Mutating a minibinder against a Burkholderiales acyl-CoA thioesterase

The binder covers a surface near the C-terminus of an acyl-CoA thioesterase from Burkholderiales, made up of a short helix, an exposed strand and the loop that follows. The binder has 64 residues, so any higher residue number belongs to the target.

Target sequence: MNELTPSLSAEHRIEPGWRFGLTARVRWSDLDGFSHVSHRAHFIWFEDVRNAYLAELGFALVSADVPGPVVREVACSYERSLALDEAVVITARTEWFGRTSFAMNYAIWSRGLVARGSAICVWFHNRASSKTPLPVALCDGMTRDGAIRRIAAGSVSST

Starting binder: GKEYPFPAIVELNGKEYPGSAILTLPSEDNPEYDLRVRFPNIDDEDAEEAYRLVREAVEEILSQ

Here is the predicted structure of the unmutated complex.
């Protein structure tokens, strides 16, 4: 469920263009041995917001028999550290999609920008061990979110 | 028929061409789709193939 609201956007100074997000708090288990938020915590938040984003579009990951996202690449750029029990908002949007792949942008906000992230994902049927085309309904939702369709030679599979 | 406009980037010959397309879906009165594309900065030698790539992507979508 989308938890991003206009009041949260104002409170956390979230930039225009983000339409989907989740809330979280920095927990003791997010800290490393130096009492800093572990770099792993950001990637867990990105995965959580990605799964919620896809579920909002009707594509919850429910089993290996249903195609879903497999991460090819992830990145995070850290702007500032977070304290224990600090409230954050994690936002997500799709930047682009192709036939079987899509790129997402993420950001973490706490009264300003904390971190930016990205992922390149492939739509993948785990039981069949193969890439599958993004469903039309998913592509429509990503387009409404502002994503650009990328078309390349060899991106169209013959049937 | 219903019009479905969308932005697109065509990747061709090591180049990226941002542009847009308008797909007009078939209807009872007109059983054929129509596809119009605009790639403002496309090199002349790439224009025909770029249109073909968009058409192929649209036809795959329509066959689903």

The binder's first strand pairs with the target's strand through backbone hydrogen bonds from I9 and E11. Its E11 and E16 form salt bridges with the target's R150, and its helix lies over I151, A152, A153 and V156. Each round is compared with the parent sequence, the best design so far. Nothing is measured: the structures are predicted, and every outcome reflects how a computer model rates the interface.

Round 1. Three mutations fall in the binder's helix: L53->Q, A57->P and I61->E. L53 rests against the target's A152 and A153, A57 against I151, and I61 against V136. The variant scores far below the parent and cannot be placed reliably on the target. Proline tends to break helices, and the other two mutations make nonpolar contacts polar, so any of them could be responsible.

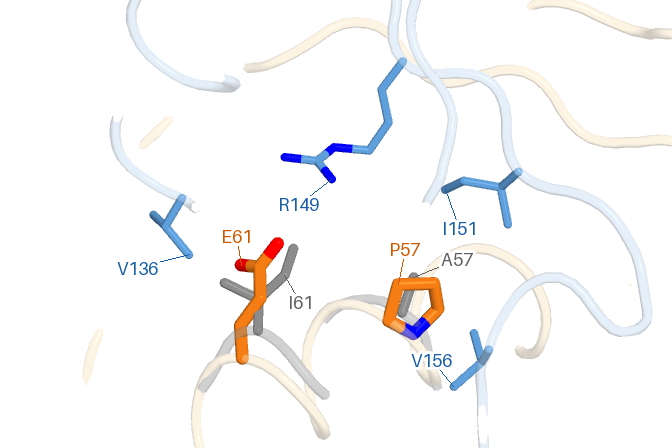
I61->E and A57->P, laid onto the parent's pose near V136, R149, I151 and V156, with old side chains gray, new ones orange and target residues blue. In every panel, a dashed line is a polar contact in that particular model; the text goes by what most predictions agree on, which may be fewer bonds.

Round 2. A57->V alone enlarges the small side chain facing the target's I151. Predicted binding is greatly improved, and this variant becomes the parent sequence. Valine keeps the I151 contact and also reaches R149, so its two extra carbons probably fill space that alanine leaves empty.

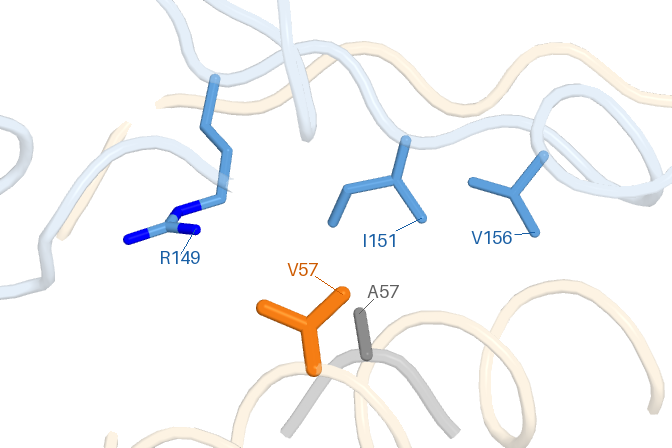
A57->V beside the target's R149, I151 and V156.

Round 3. A8->E and I9->W alter the pairing strand. A8 grazes the target's I148, R149 and I151, while I9 lies against I148 and R150 and supplies backbone hydrogen bonds. The pair is predicted to bind far worse, with no dependable pose. A charge or a bulky ring may keep the two strands from lying close together.

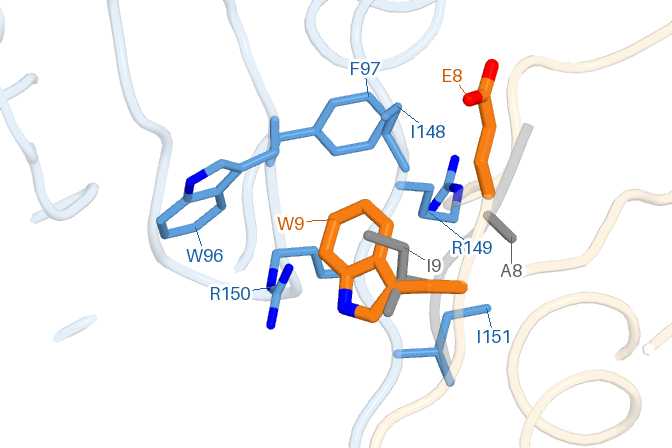
I9->W and A8->E, laid onto the parent's pose near the target's W96, F97 and I148 to I151.

Round 4. N30->R changes a binder loop residue that has no lasting contact with the target. Predicted binding is essentially unchanged, and the parent stays. The arginine finds no partner either, which likely explains the indifference.

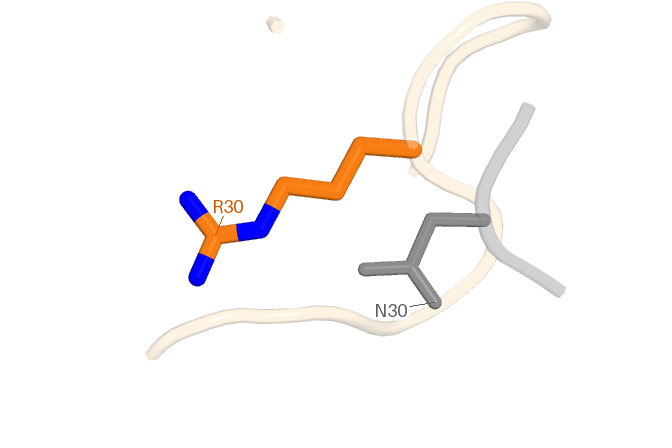
N30->R, with no target residue near enough to draw.

Round 5. R55->K and E60->Y replace two helix residues. Neither touches the target consistently in this parent, although E60 formed a salt bridge with R99 in the starting design. Together they are expected to enhance affinity, and both are carried forward. Y60 settles against the target's V156, the binder's Y4 gains a contact with D140, and K55 stays clear. The new aromatic contact is a plausible cause, though it is not tested alone.

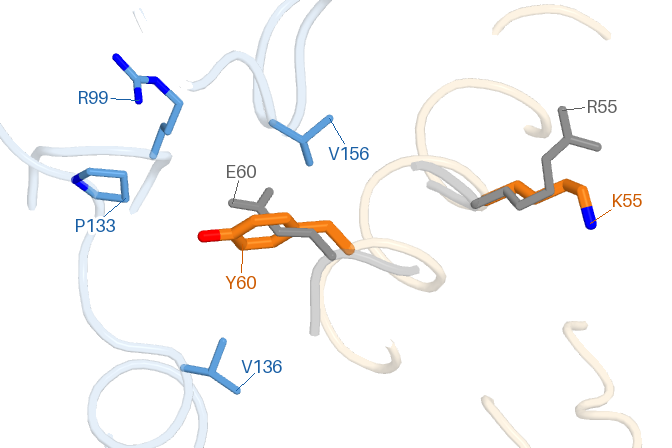
E60->Y and R55->K, with the target's R99, P133, V136 and V156.

Round 6. L53->I, Y60->F and I61->F reshape the helix where it meets the target's A152 and A153, V156, and more faintly V136 and R149. This combination scores far below the parent, and its placement is uncertain. All three new side chains are nonpolar, which suggests that shape, or the tyrosine hydroxyl, matters as well as hydrophobicity.

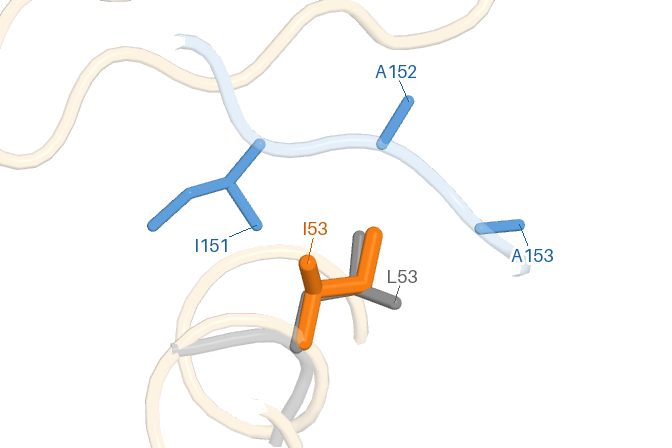
L53->I, laid onto the parent's pose beside the target's I151, A152 and A153.

Round 7. V57->K comes with I61->Y. In this parent V57 nestles among the target's R149, I151 and V156, and I61 only brushes V136 and R149. The mutations are predicted to weaken binding severely, leaving no trustworthy pose. Lysine would put a positive charge beside R149, and the tyrosine may be too large for its site.

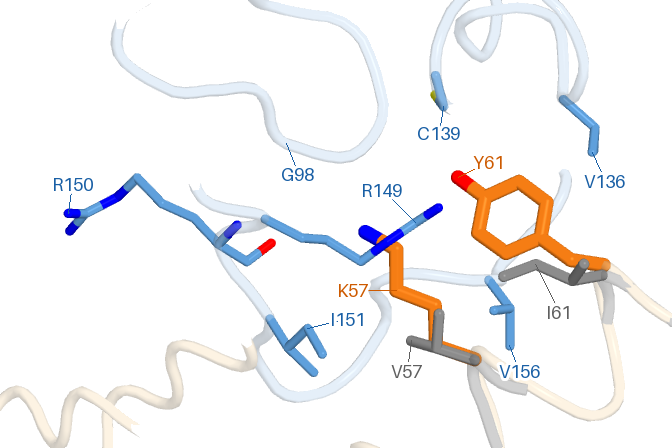
V57->K and I61->Y, laid onto the parent's pose near target residues including V136, R149, I151 and V156.

Round 8. Y4->F removes the hydroxyl from a binder residue that hydrogen-bonds to the target's D140, and Y51->R changes a helix position with no steady contact. The variant scores about level with the parent, which is kept. Neither new residue holds on to the target, so the D140 bond appears dispensable.

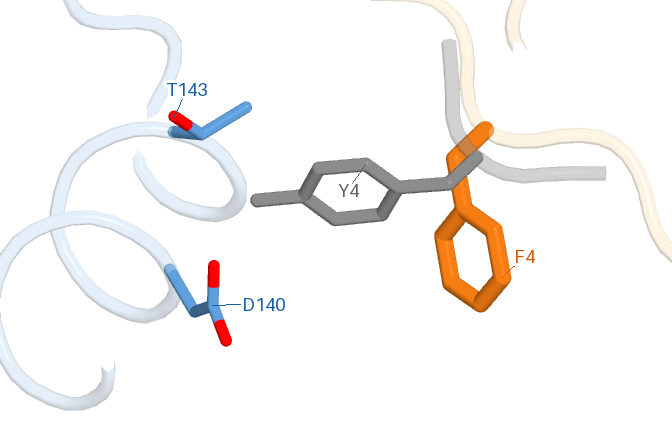
Y4->F near the target's D140 and T143.

Round 9. A8->E returns, now with E16->A and E56->A. A8 lightly touches the target's strand, E16 forms a salt bridge with R150, and E56 skims V156. Predicted binding is sharply reduced, and the model cannot settle on a complex. Losing the salt bridge may hurt, but A8->E is shared with round 3 and is also a suspect.

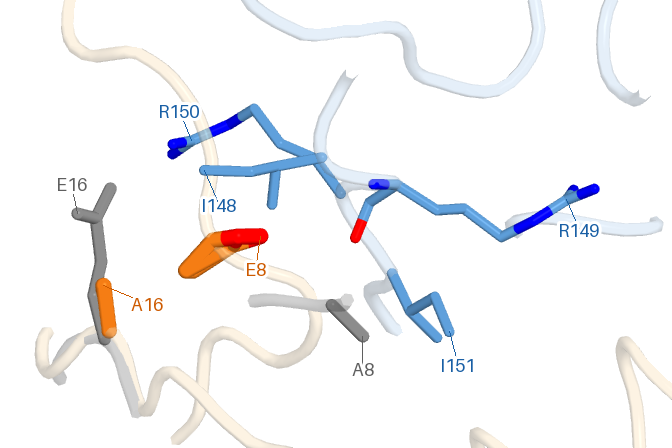
A8->E and E16->A, laid onto the parent's pose beside the target's I148 to I151.

Round 10. Y51->R is combined with V57->F and I61->A. Y51 lies clear of the target, V57 contacts R149, I151 and V156, and I61 is at the rim near V136. The result scores far below the parent, without a reliable pose. Since Y51->R was tolerated in round 8, the likelier causes are a ring that overfills the valine's site or the trimming of I61.

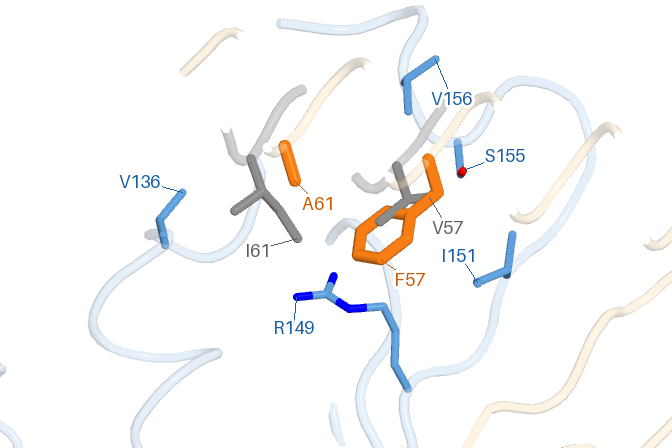
V57->F and I61->A, with the target's V136, R149, I151, S155 and V156.

Round 11. Y4->D, V57->A and Q64->A replace binder residues that touch, respectively, the target's D140, the patch around I151, and V136. They are expected to reduce affinity greatly, and no convincing complex emerges. Restoring alanine undoes the mutation of round 2, and an aspartate near D140 may add repulsion.

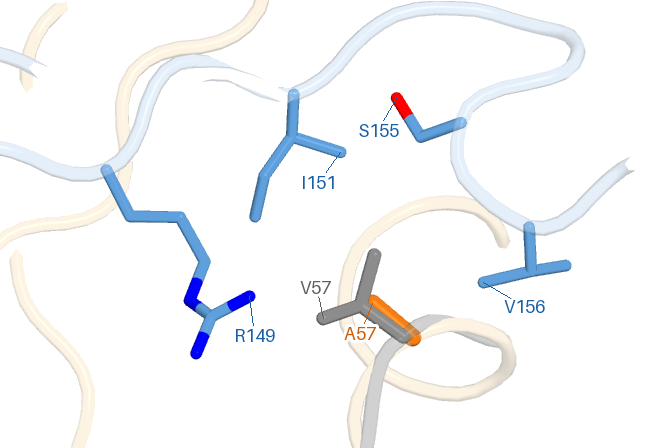
V57->A, laid onto the parent's pose near the target's R149, I151, S155 and V156.

Round 12. S20->K changes a residue in the binder's second strand that has no regular contact with the target. The variant is predicted to bind far worse and cannot be positioned with confidence. The contacts do not explain this, though the long, charged side chain might disturb the binder's own fold.

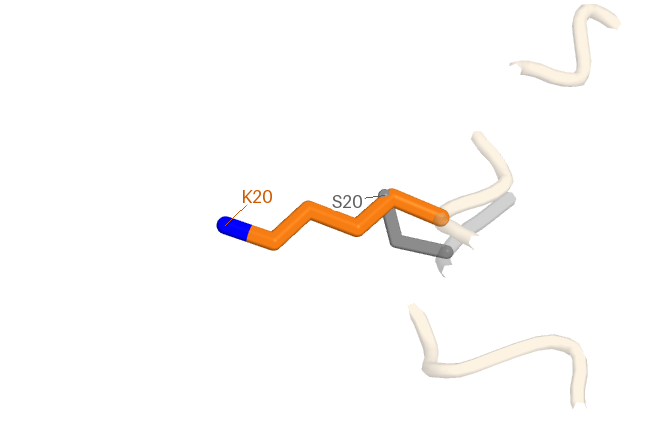
S20->K, laid onto the parent's pose, with no target residue near enough to draw.

Round 13. K2->E, P7->K and Y51->F are made together. Of the old residues only P7 engages the target, touching I148 and forming a backbone hydrogen bond with R149. The variant scores above the parent and replaces it. K7 keeps both interactions, and it also lies against G146 and hydrogen-bonds to its backbone. E2 and F51 make no steady contact, so the lysine is the likeliest contributor, although it is not isolated.

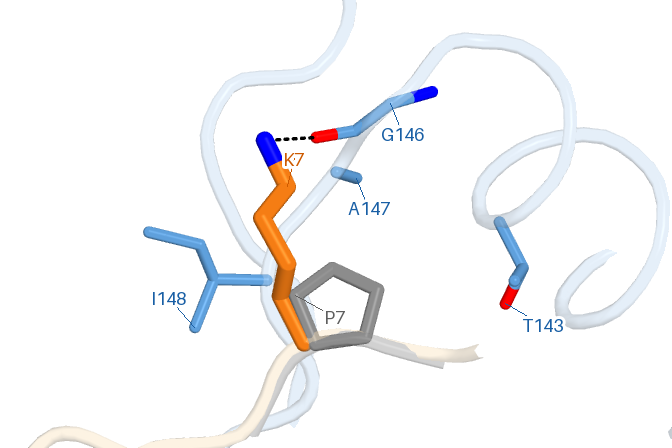
P7->K beside the target's T143, G146, A147 and I148.

Round 14. K7->D reverses the charge of the side chain that reaches the target's G146 and I148. This single mutation is predicted to weaken binding greatly. The backbone bond to R149 survives, but the G146 and I148 contacts vanish. Aspartate is probably too short to cover them, and it cannot donate a hydrogen bond to a backbone carbonyl.

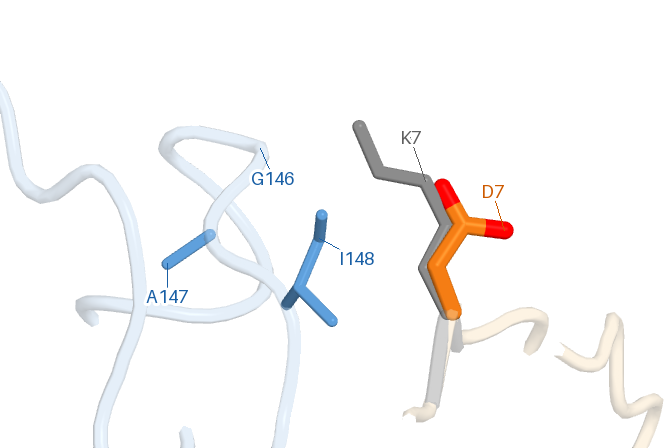
K7->D beside the target's G146, A147 and I148.

Round 15. V10->L lengthens a residue that just reaches the target's I151, and E11->D shortens one that forms a salt bridge with R150 and a backbone bond with I151. Predicted binding is reduced, so the parent stands. Yet D11 keeps both interactions, L10 meets I151 more fully, and the binder's F6 and Y60 gain contacts with R149 and V136. These contacts do not account for the decline.

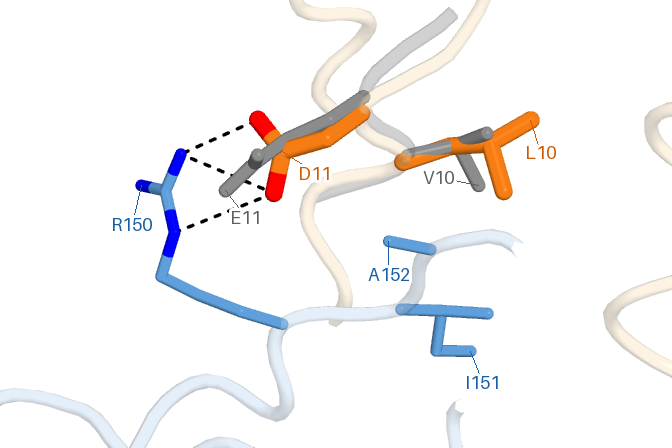
E11->D and V10->L, with the target's R150, I151 and A152.

Round 16. Y4->I and V57->E replace the tyrosine against the target's D140 and T143 and the valine among R149, I151 and V156. The variant scores about the same as the parent and is not adopted. I4 has no steady contact, while E57 forms salt bridges with R99 and R149 and still touches I151. Elsewhere, Y60 shifts from V156 to R99, F6 gains R149, and E11 takes over from L53 at A152. The salt bridges may offset the lost contacts.

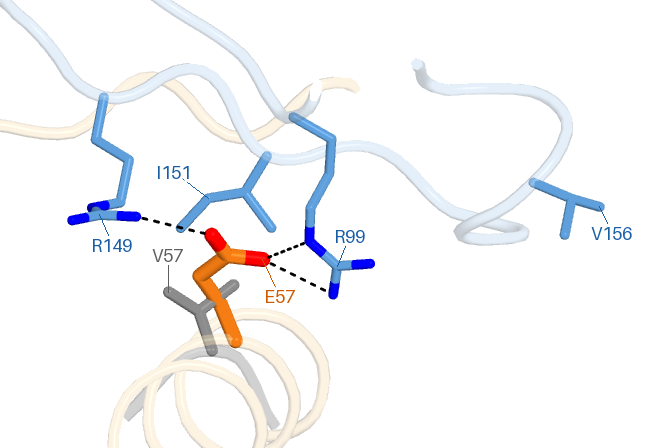
V57->E among the target's R99, R149, I151 and V156.

The best design is the parent sequence from round 13, carrying K2->E, P7->K, Y51->F, R55->K, A57->V and E60->Y. It scores far above the starting binder, and its interface is predicted with confidence.

Final binder: GEEYPFKAIVELNGKEYPGSAILTLPSEDNPEYDLRVRFPNIDDEDAEEAFRLVKEVVEYILSQ

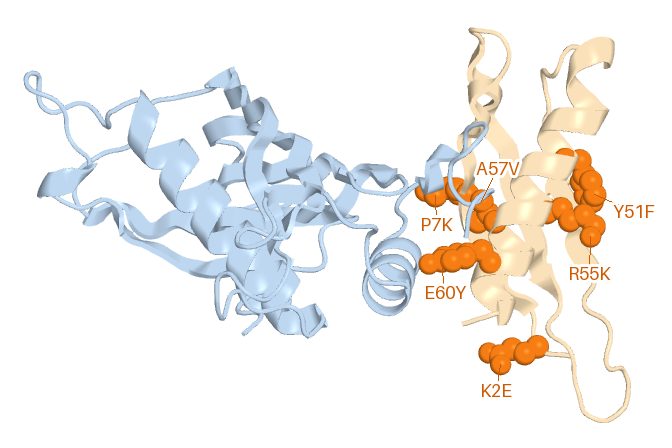
The final complex, with the target pale blue, the binder pale orange and the side chains that differ from the start as orange spheres.

The predictions favor a binder that pairs with the target's strand through the backbone of positions 7, 9 and 11. Along that strand they favor a lysine at 7 reaching G146, a small residue at 8, isoleucine at 9 against I148, and glutamates at 11 and 16 facing R150. On the helix they favor leucine at 53 over A152 and A153, tyrosine at 60 against V156, and valine at 57 over I151. Only the valine is shown to help on its own, and glutamate appears tolerable in its place, probably because of the neighboring arginines. The Y4 bond to D140 seems optional.

The clearest things to avoid are aspartate at 7, lysine at 20 and a return to alanine at 57. On the weaker evidence of combined mutations, the predictions also disfavor proline, lysine or phenylalanine at 57, glutamate at 8, tryptophan at 9, and replacing L53 or I61.